Biochemist: The target is Enterococcus guanylate kinase: MNHCYLFIGPSGSGKTTLAEKAFNPEQKIISYTTRAPRENEEHGRDYYFVSKKEFKQMVNHDQFAEYDVYDDHFYGIAKSTLSEALAIGDCYDPITTTGFINLYRVFGEQMVPIWINISRETMITRLEKRASAGDLERRLAIFQEDQESLERLKKFPNLIEIDGETSLDSMLSQLRQALK

The starting nanobody, numbered sequentially, is: QVQLQESGGGLVQAGGSLRLSCTTSGFTSGIVILSWFRQAPGEEREFVGAINVVVERTDYADSVEGRFTISRDNAKNTFYLQMNSLKTEDTAVYYCARPFSSLGFSRDPDDMDVWGQGTQVTVSS

Here is the predicted structure of the unmutated complex.
């Protein structure tokens, strides 16, 4: 049975870096977004970039397994994207706690939550090196939302917890051990 | 999780109107569906209505259809429940809530993952 590994944790947790070290780029789930592509982003690689009209049509036809609003842009994971990826092999995506729960309701135990635990202090330290003040405030709010959701994640029997206070190599070893 | 805070409750005469507000805090705005519930003394929480902000659709309980309207002010991260033609039966504590799932409307309180603290609405005859 192939699985989708869903990495949950705040910015600065190392979740994206850990995921990219553990998996090949082609294993990443590609989401839909109504946000305009950035200079180095490509349709079908980074996101499927669609209009708000196209996105709403997909919602009305029940094509999303999960969708959300962030910073006035829509984001969604298509049911077909996940089904096709799982038919080929294991896949992964960084996601929120709520996003994972919604995917689990559709796909069940094939959705494997991976929680990266860091302290608020560690997150602040890592983010201050690369974030603007306004971006930091927003990321702190997201951090608190995700931490408050951890108790809900513990109800899922397949939860994998990773100590994000350790090195990337240690986190990768923890993950590979949990996947045996 | 999103934090929700209701305001605007109070005492109003039957036939009158009242507008409740539900605001979110901070920069975390992951609300696709916002639902309103109410609880009269000695009763269970009862669905009032909900809005999906992506497709701009609403769902209302039969008891309030045509009298209550849900809207939002995206710039202020605020949702509104406009209550018109109020009846004594509308007396309750009103709550806003966010469901776990964005895939469809749910009228079941157990499908909500975030609740506000509630605001009292009292309709006098």
């Amino acid at each position: 049975m192939n699985h989708c590994y869903l990495f949950i944790g705040p910015s600065g947790s190392g979740k994206t870096t850990l995921a990219e070290k553990a998996f090949n780029p082609e294993q990443k789930i590609i989401s839909y977004t109504t946000r305009a592509p950035r200079e180095n982003e490509e349709h079908g690689r980074d996101y499927y970039f669609v209009s708000k009209k196209e996105f709403k049509q997909m919602v009305n036809h029940d094509q999303f397994a999960e969708y959300d609003v962030y910073d006035d842009h829509f984001y969604g994971i298509a049911k077909s994207t996940l089904s096709e990826a799982l038919a080929i092999g294991d896949c992964y995506d960084p996601i929120t706690t709520t996003g994972f729960i919604n995917l689990y309701r559709v796909f069940g135990e094939q959705m494997v939550p991976i929680w990266i635990n860091i302290s608020r202090e560690t997150m602040i330290t890592r983010l201050e090196k690369r974030a603007s003040a306004g971006d930091l405030e927003r990321r702190l709010a997201i951090f608190q939302e995700d931490q408050e959701s951890l108790e809900r994640l513990k109800k899922f029997p397949n939860l994998i917890e990773i100590d994000g206070e350790t090195s990337l190599d240690s986190m990768l070893s923890q993950l590979r051990q949990a996947l045996k | 999780q999103v934090q929700l805070q209701e305001s605007g409750g109070g005492l109003v005469q039957a036939g009158g109107s009242l507008r409740l507000s539900c605001t979110t805090s901070g920069f975390t705005s992951g609300i696709v569906i916002l639902s309103w519930f109410r609880q009269a003394p000695g009763e269970e929480r009862e669905f009032v209505g909900a809005i999906n902000v992506v497709v701009e659709r609403t769902d209302y309980a039969d008891s309030v259809e045509g009298r209550f309207t849900i809207s939002r002010d995206n710039a202020k991260n605020t949702f509104y429940l406009q209550m018109n033609s109020l009846k004594t039966e509308d007396t309750a504590v009103y709550y806003c809530a966010r469901p776990f799932s964005s895939l469809g409307f749910s009228r079941d309180p157990d499908d909500m993952d975030v609740w506000g603290q509630g605001t009292q609405v009292t309709v006098s005859s």

Structural biologist: Every structure and outcome here is predicted, and none is measured.

Biochemist: What does the first step, T28R/S101I, do?

Structural biologist: Binder Thr28 grazes target Ile142 and Glu145, and binder Ser101 grazes target Asn102 and Arg105. Predicted affinity is about unchanged, so the starting design stays, although the arginine forms a salt bridge with target Asp146 and the isoleucine rests against Arg105.

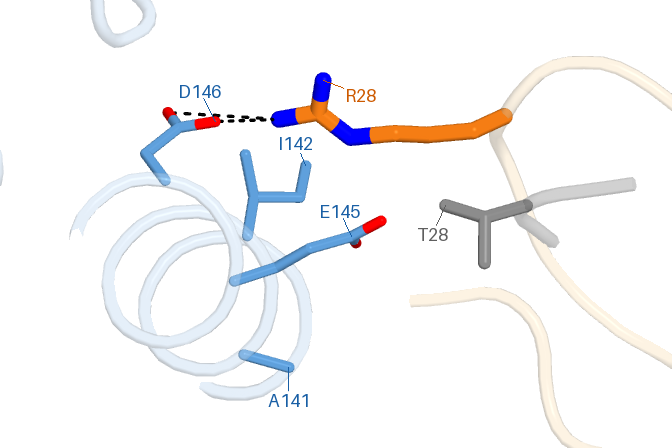
T28R near target Glu145 and Asp146, with the old side chain gray, the new one orange and target residues blue. Only one of the repeated predictions is pictured each time, with dashes for its possible hydrogen bonds; the text follows the consensus of the predictions, so the two can differ.

Biochemist: And T28R/G30H/S102D?

Structural biologist: Besides Thr28, this replaces binder Gly30, which brushes target Asp68 and Val69, and binder Ser102, which hydrogen-bonds to target Tyr67 and lies against it. The result is a predicted loss. No reliable complex emerges, leaving the cause open.

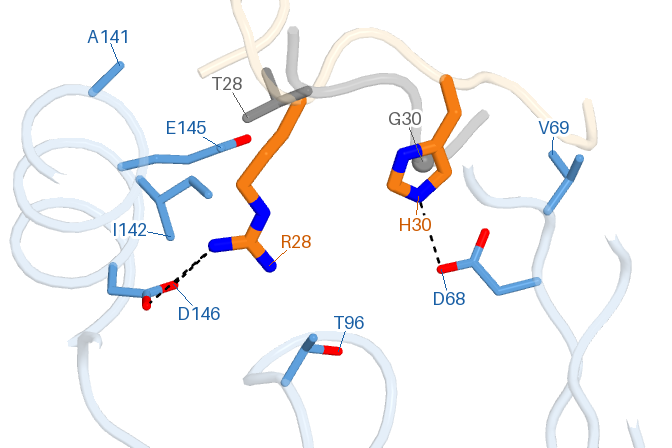
T28R/G30H near target Asp68, Val69 and Ile142.

Biochemist: What about V54W alone?

Structural biologist: Binder Val54, in CDR2, nestles against target Phe55, Tyr67 and Phe74. Predicted affinity is far lower with tryptophan. Its placement is uncertain, but it is probably too bulky for this aromatic patch.

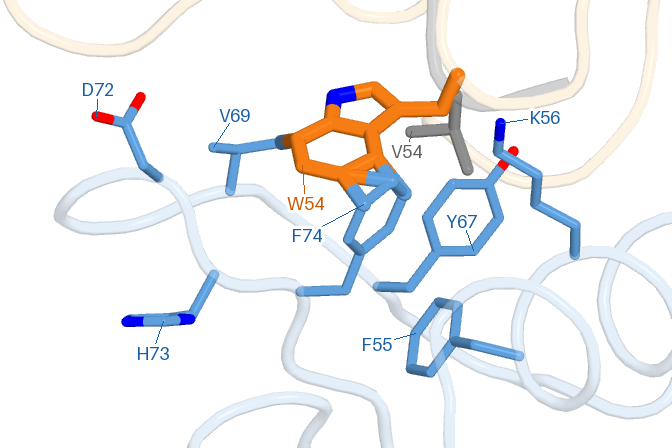
V54W among target Phe55, Tyr67 and Phe74.

Biochemist: How does L103F/D113N fare?

Structural biologist: In CDR3, Leu103 contacts target Ala65 and Tyr67, while binder Asp113 pairs with target Arg152. This is a poorer predicted binder, with no dependable geometry. Crowding or the loss of a salt bridge could be responsible.

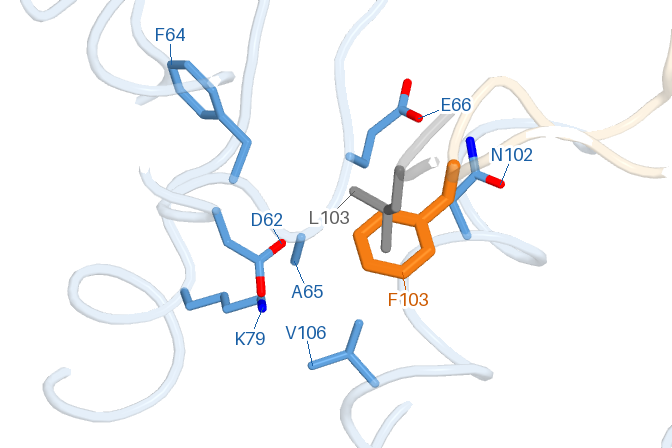
L103F near target Phe64, Ala65 and Glu66.

Biochemist: And R57K/S101I?

Structural biologist: Binder Arg57 only skims target Asn60, as binder Ser101 does target Asn102 and Arg105. The design scores level with the start and is not kept. Isoleucine again leans on Arg105, while lysine hardly engages Asn60.

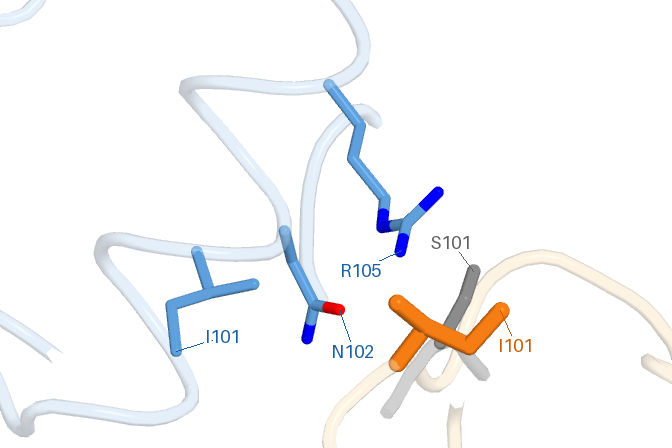
S101I beside target Ile101, Asn102 and Arg105.

Biochemist: What happens with F27E/G30H/R98M?

Structural biologist: Binder Phe27 lies against target Arg138; the glycine brushes target Asp68 and Val69, and binder Arg98 brushes target Thr98. Together the mutations are predicted to weaken binding. The complex is too uncertain to show which is responsible.

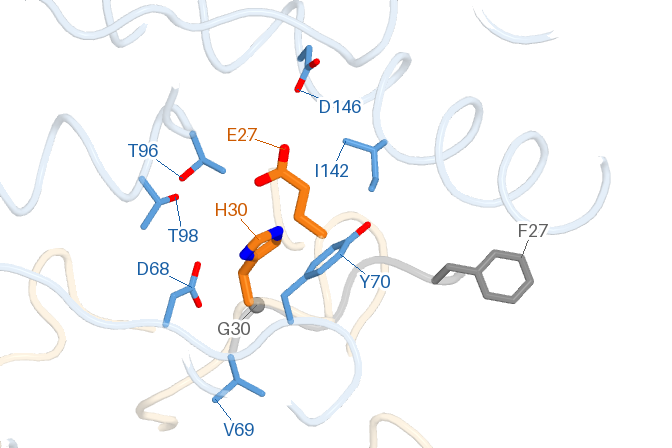
F27E/G30H near target Asp68, Val69 and Ile142.

Biochemist: What about M112Q?

Structural biologist: Binder Met112 has no lasting contact with the target. There is no clear predicted change, so the starting design stays. Glutamine finds no partner either, though binder Arg57 gains a hydrogen bond to target Asn60.

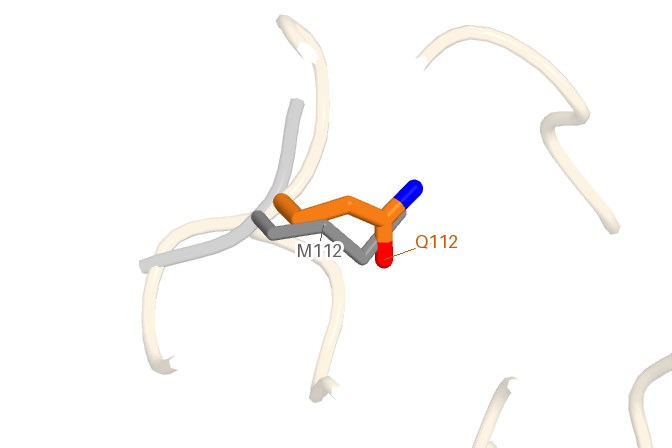
M112Q, with no target residue close enough to draw.

Biochemist: And T28R/R57K/S102T?

Structural biologist: Binder Thr28 and Arg57 touch the target only lightly, while binder Ser102 hydrogen-bonds to target Tyr67. This step is a predicted gain and becomes the best design so far. The arginine lies against target Tyr70 and Ile142, the lysine hydrogen-bonds to target Asn60, and the threonine preserves serine's contacts. Binder Ser29 also reaches target Tyr70, while binder Val54 leaves target Phe55. The added contacts may explain the gain, but no single mutation can take the credit.

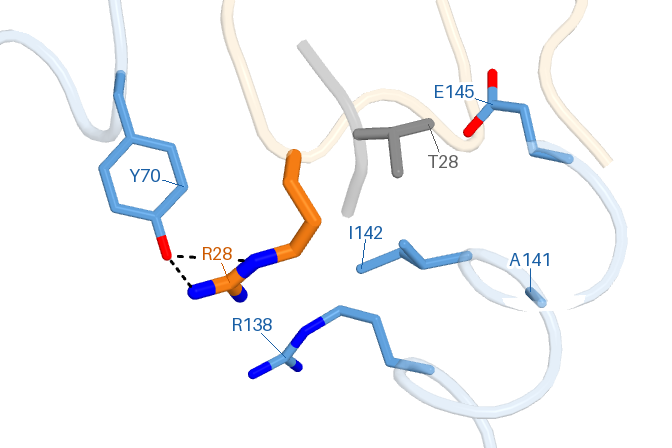
T28R beside target Tyr70 and Ile142.

Biochemist: From there, what does R28Y/G30N/F100V do?

Structural biologist: Binder Arg28 contacts target Tyr70 and Ile142, binder Gly30 now shares a backbone hydrogen bond with target Val69, and binder Phe100 rests on target Arg152. Predicted affinity holds about steady, and the mutations are dropped. Tyrosine keeps the Tyr70 contact and asparagine bonds to Val69's backbone, perhaps offsetting the valine's sparse contacts.

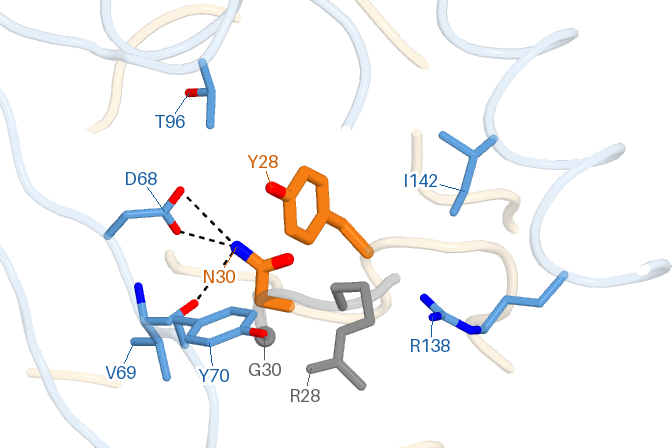
R28Y/G30N near target Val69, Tyr70 and Ile142.

Biochemist: And S29D/G30D/F100A?

Structural biologist: Binder Ser29, Gly30 and Phe100 meet target Tyr70, Val69 and Arg152, respectively. The variant scores below the best design so far. The backbone bond survives, but binder Asp29 sits close to target Asp68 and the alanine scarcely reaches the target. Charge repulsion and lost packing are both plausible causes.

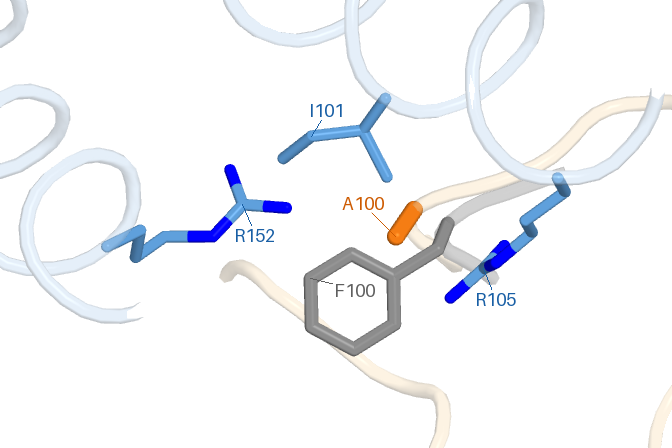
F100A near target Ile101, Arg105 and Arg152.

Biochemist: What about reversing a charge with E56R?

Structural biologist: Binder Glu56 forms a salt bridge with target Lys56. The predicted loss is large. Arginine puts a positive charge beside that lysine, probably turning attraction into repulsion.

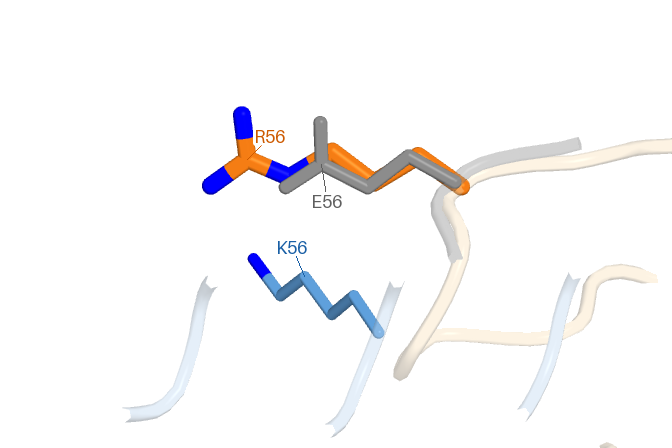
E56R beside target Lys56.

Biochemist: And the uncharged E56Q?

Structural biologist: It replaces the same glutamate facing target Lys56. Predicted affinity is lower, though less drastically. Glutamine makes no stable contact, which suggests that the salt bridge itself helps and that a like charge adds a further penalty.

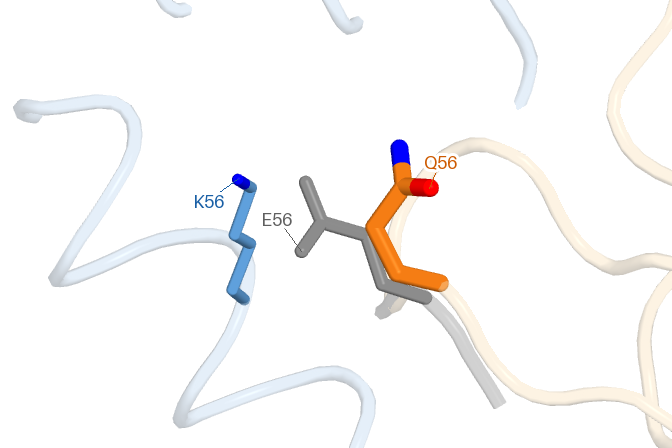
E56Q beside target Lys56.

Biochemist: How does V53T/F100I fare?

Structural biologist: Binder Val53 has no persistent target contact, and binder Phe100 rests on target Arg152. The pair gives a better predicted binder and is carried forward. The threonine has no steady partner, and the isoleucine only skims the target around Ile101 and Arg152, so the contacts don't explain the gain.

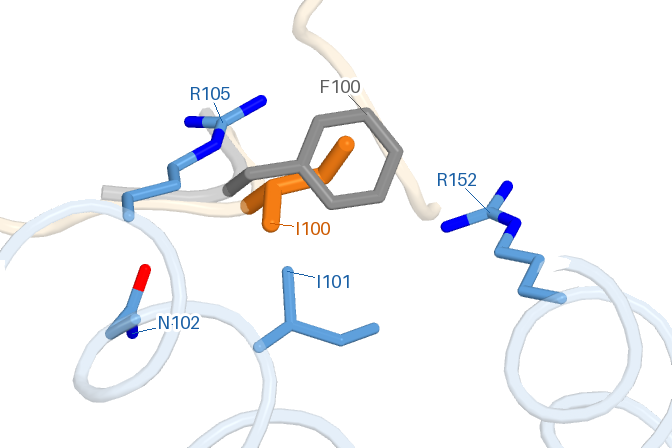
F100I near target Ile101, Asn102, Arg105 and Arg152.

Biochemist: What does V54Q do?

Structural biologist: Binder Val54 sits against target Tyr67 and Phe74. Glutamine is predicted to weaken binding greatly, and no trustworthy arrangement emerges. Since tryptophan also fares badly, this patch seems to need a side chain that is both small and nonpolar.

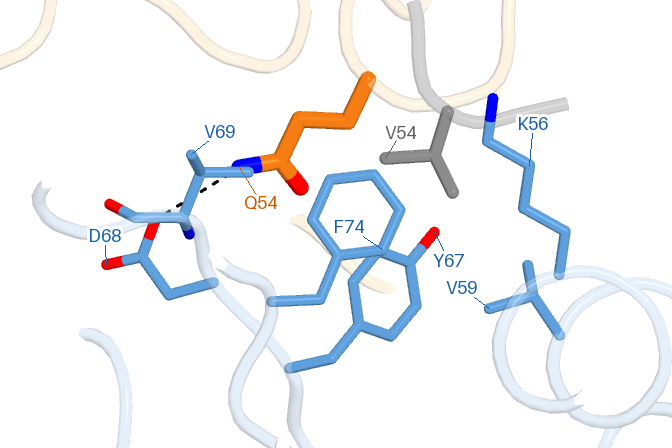
V54Q near target Tyr67 and Phe74.

Biochemist: And P99S?

Structural biologist: Binder Pro99, in CDR3, makes no sustained contact with the target. The variant scores above the best design so far and replaces it. Serine has no steady partner either, but binder Thr102 gains a backbone hydrogen bond to target Asn102 while losing its bond to target Tyr67's backbone. Binder Asp113 also bonds to target Thr98. Removing the rigid proline may let the loop settle differently.

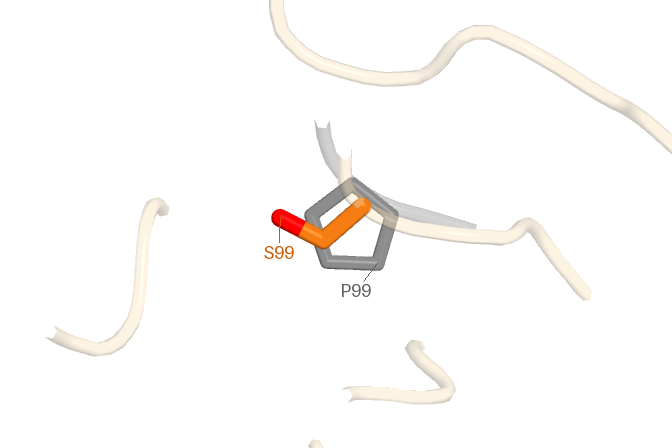
P99S, with no target residue near enough to show.

Biochemist: What about R28T/V32I/L103V?

Structural biologist: Binder Arg28 now just grazes target Tyr70, binder Val32 contacts target Tyr67 and Asp68, and binder Leu103 meets target Ala65. This step brings a predicted loss. All the new residues add contacts, including a hydrogen bond from threonine to target Glu145, but binder Phe27 loses target Arg138 and Ala141, and binder Gln1 loses target Glu145. Those losses may outweigh the additions.

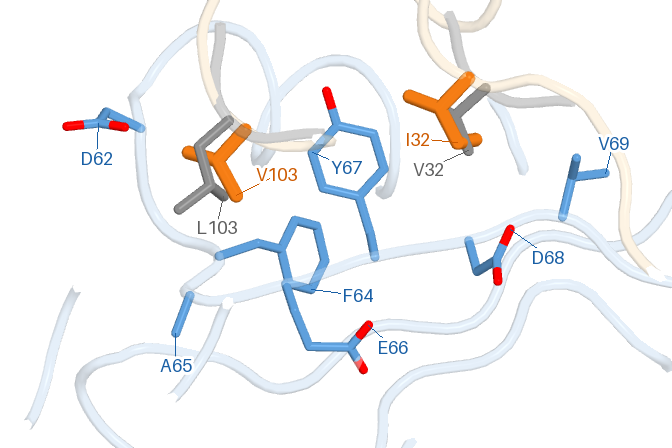
V32I/L103V along target Ala65, Tyr67 and Asp68.

Biochemist: And T53R?

Structural biologist: Binder Thr53 lightly touches target Val69. Arginine makes a poorer predicted binder, despite pressing against Val69 and forming a salt bridge with target Asp72. The contacts don't account for this result.

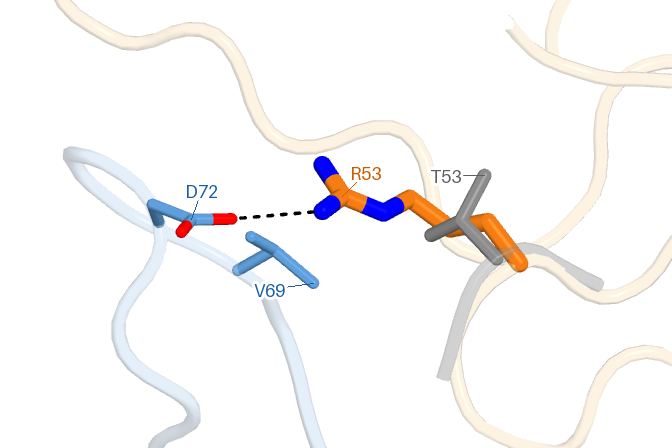
T53R beside target Val69 and Asp72.

Biochemist: What happens with V55G/I100Q/S101Y?

Structural biologist: Binder Val55 lies against target Lys56 and Val59. Binder Ile100 now contacts target Ile101 and Arg152, with a backbone bond to target Asn102, and binder Ser101 brushes target Asn102 and Arg105. Predicted affinity is much lower. Glutamine hydrogen-bonds to Arg152 and tyrosine covers target Ile101 and Arg105, but glycine retains little contact. Losing nonpolar packing at binder position 55, 100 or both is a likely cause.

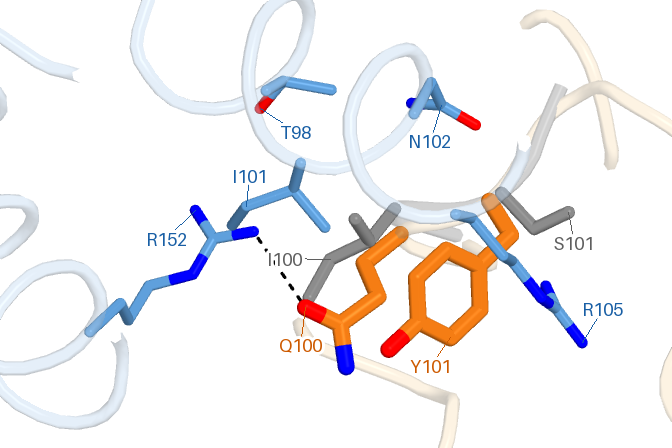
I100Q/S101Y near target Ile101, Arg105 and Arg152.

Biochemist: Which design is best overall?

Structural biologist: The one carrying T28R/V53T/R57K/P99S/F100I/S102T. Its predicted affinity is far higher than the starting design's, and its interface is modelled with confidence. Its sequence is: QVQLQESGGGLVQAGGSLRLSCTTSGFRSGIVILSWFRQAPGEEREFVGAINTVVEKTDYADSVEGRFTISRDNAKNTFYLQMNSLKTEDTAVYYCARSISTLGFSRDPDDMDVWGQGTQVTVSS

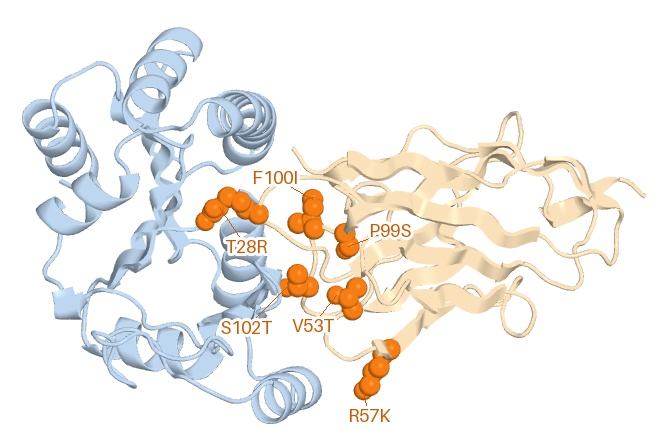
The final complex, with the target pale blue, the binder pale orange and the changed side chains as orange spheres.

Biochemist: So what does this target want from a binder?

Structural biologist: The predictions favor compact side chains around the target strand bearing Tyr67, which binder Val32, Asn52, Val54 and Thr102 all contact. Along that strand, binder Leu103 meets target Ala65, and binder Gly30 pairs its backbone with target Val69. The clearest preferences are a small nonpolar residue at binder position 54 and a negative charge at 56, although the salt bridge to target Lys56 is not a steady feature of the final model. Serine is also favored over proline at binder position 99.

Less certainly, because they come from combined mutations, the predictions favor nonpolar packing from binder Phe27, Val55 and Ile100 against the target's helices, and a small hydroxyl side chain at binder position 102. Binder Lys57, Lys76, Asp111 and Asp113 add polar links to target Asn60, Asp72, Arg105 and Thr98, respectively.

On the binder, the predictions disfavor bulky or polar replacements at 54, arginine at 53 or 56, and possibly acidic residues near target Asp68. They also caution against judging by contacts alone, since a new salt bridge can accompany a predicted loss, while changing a residue with no steady contact can bring a predicted gain.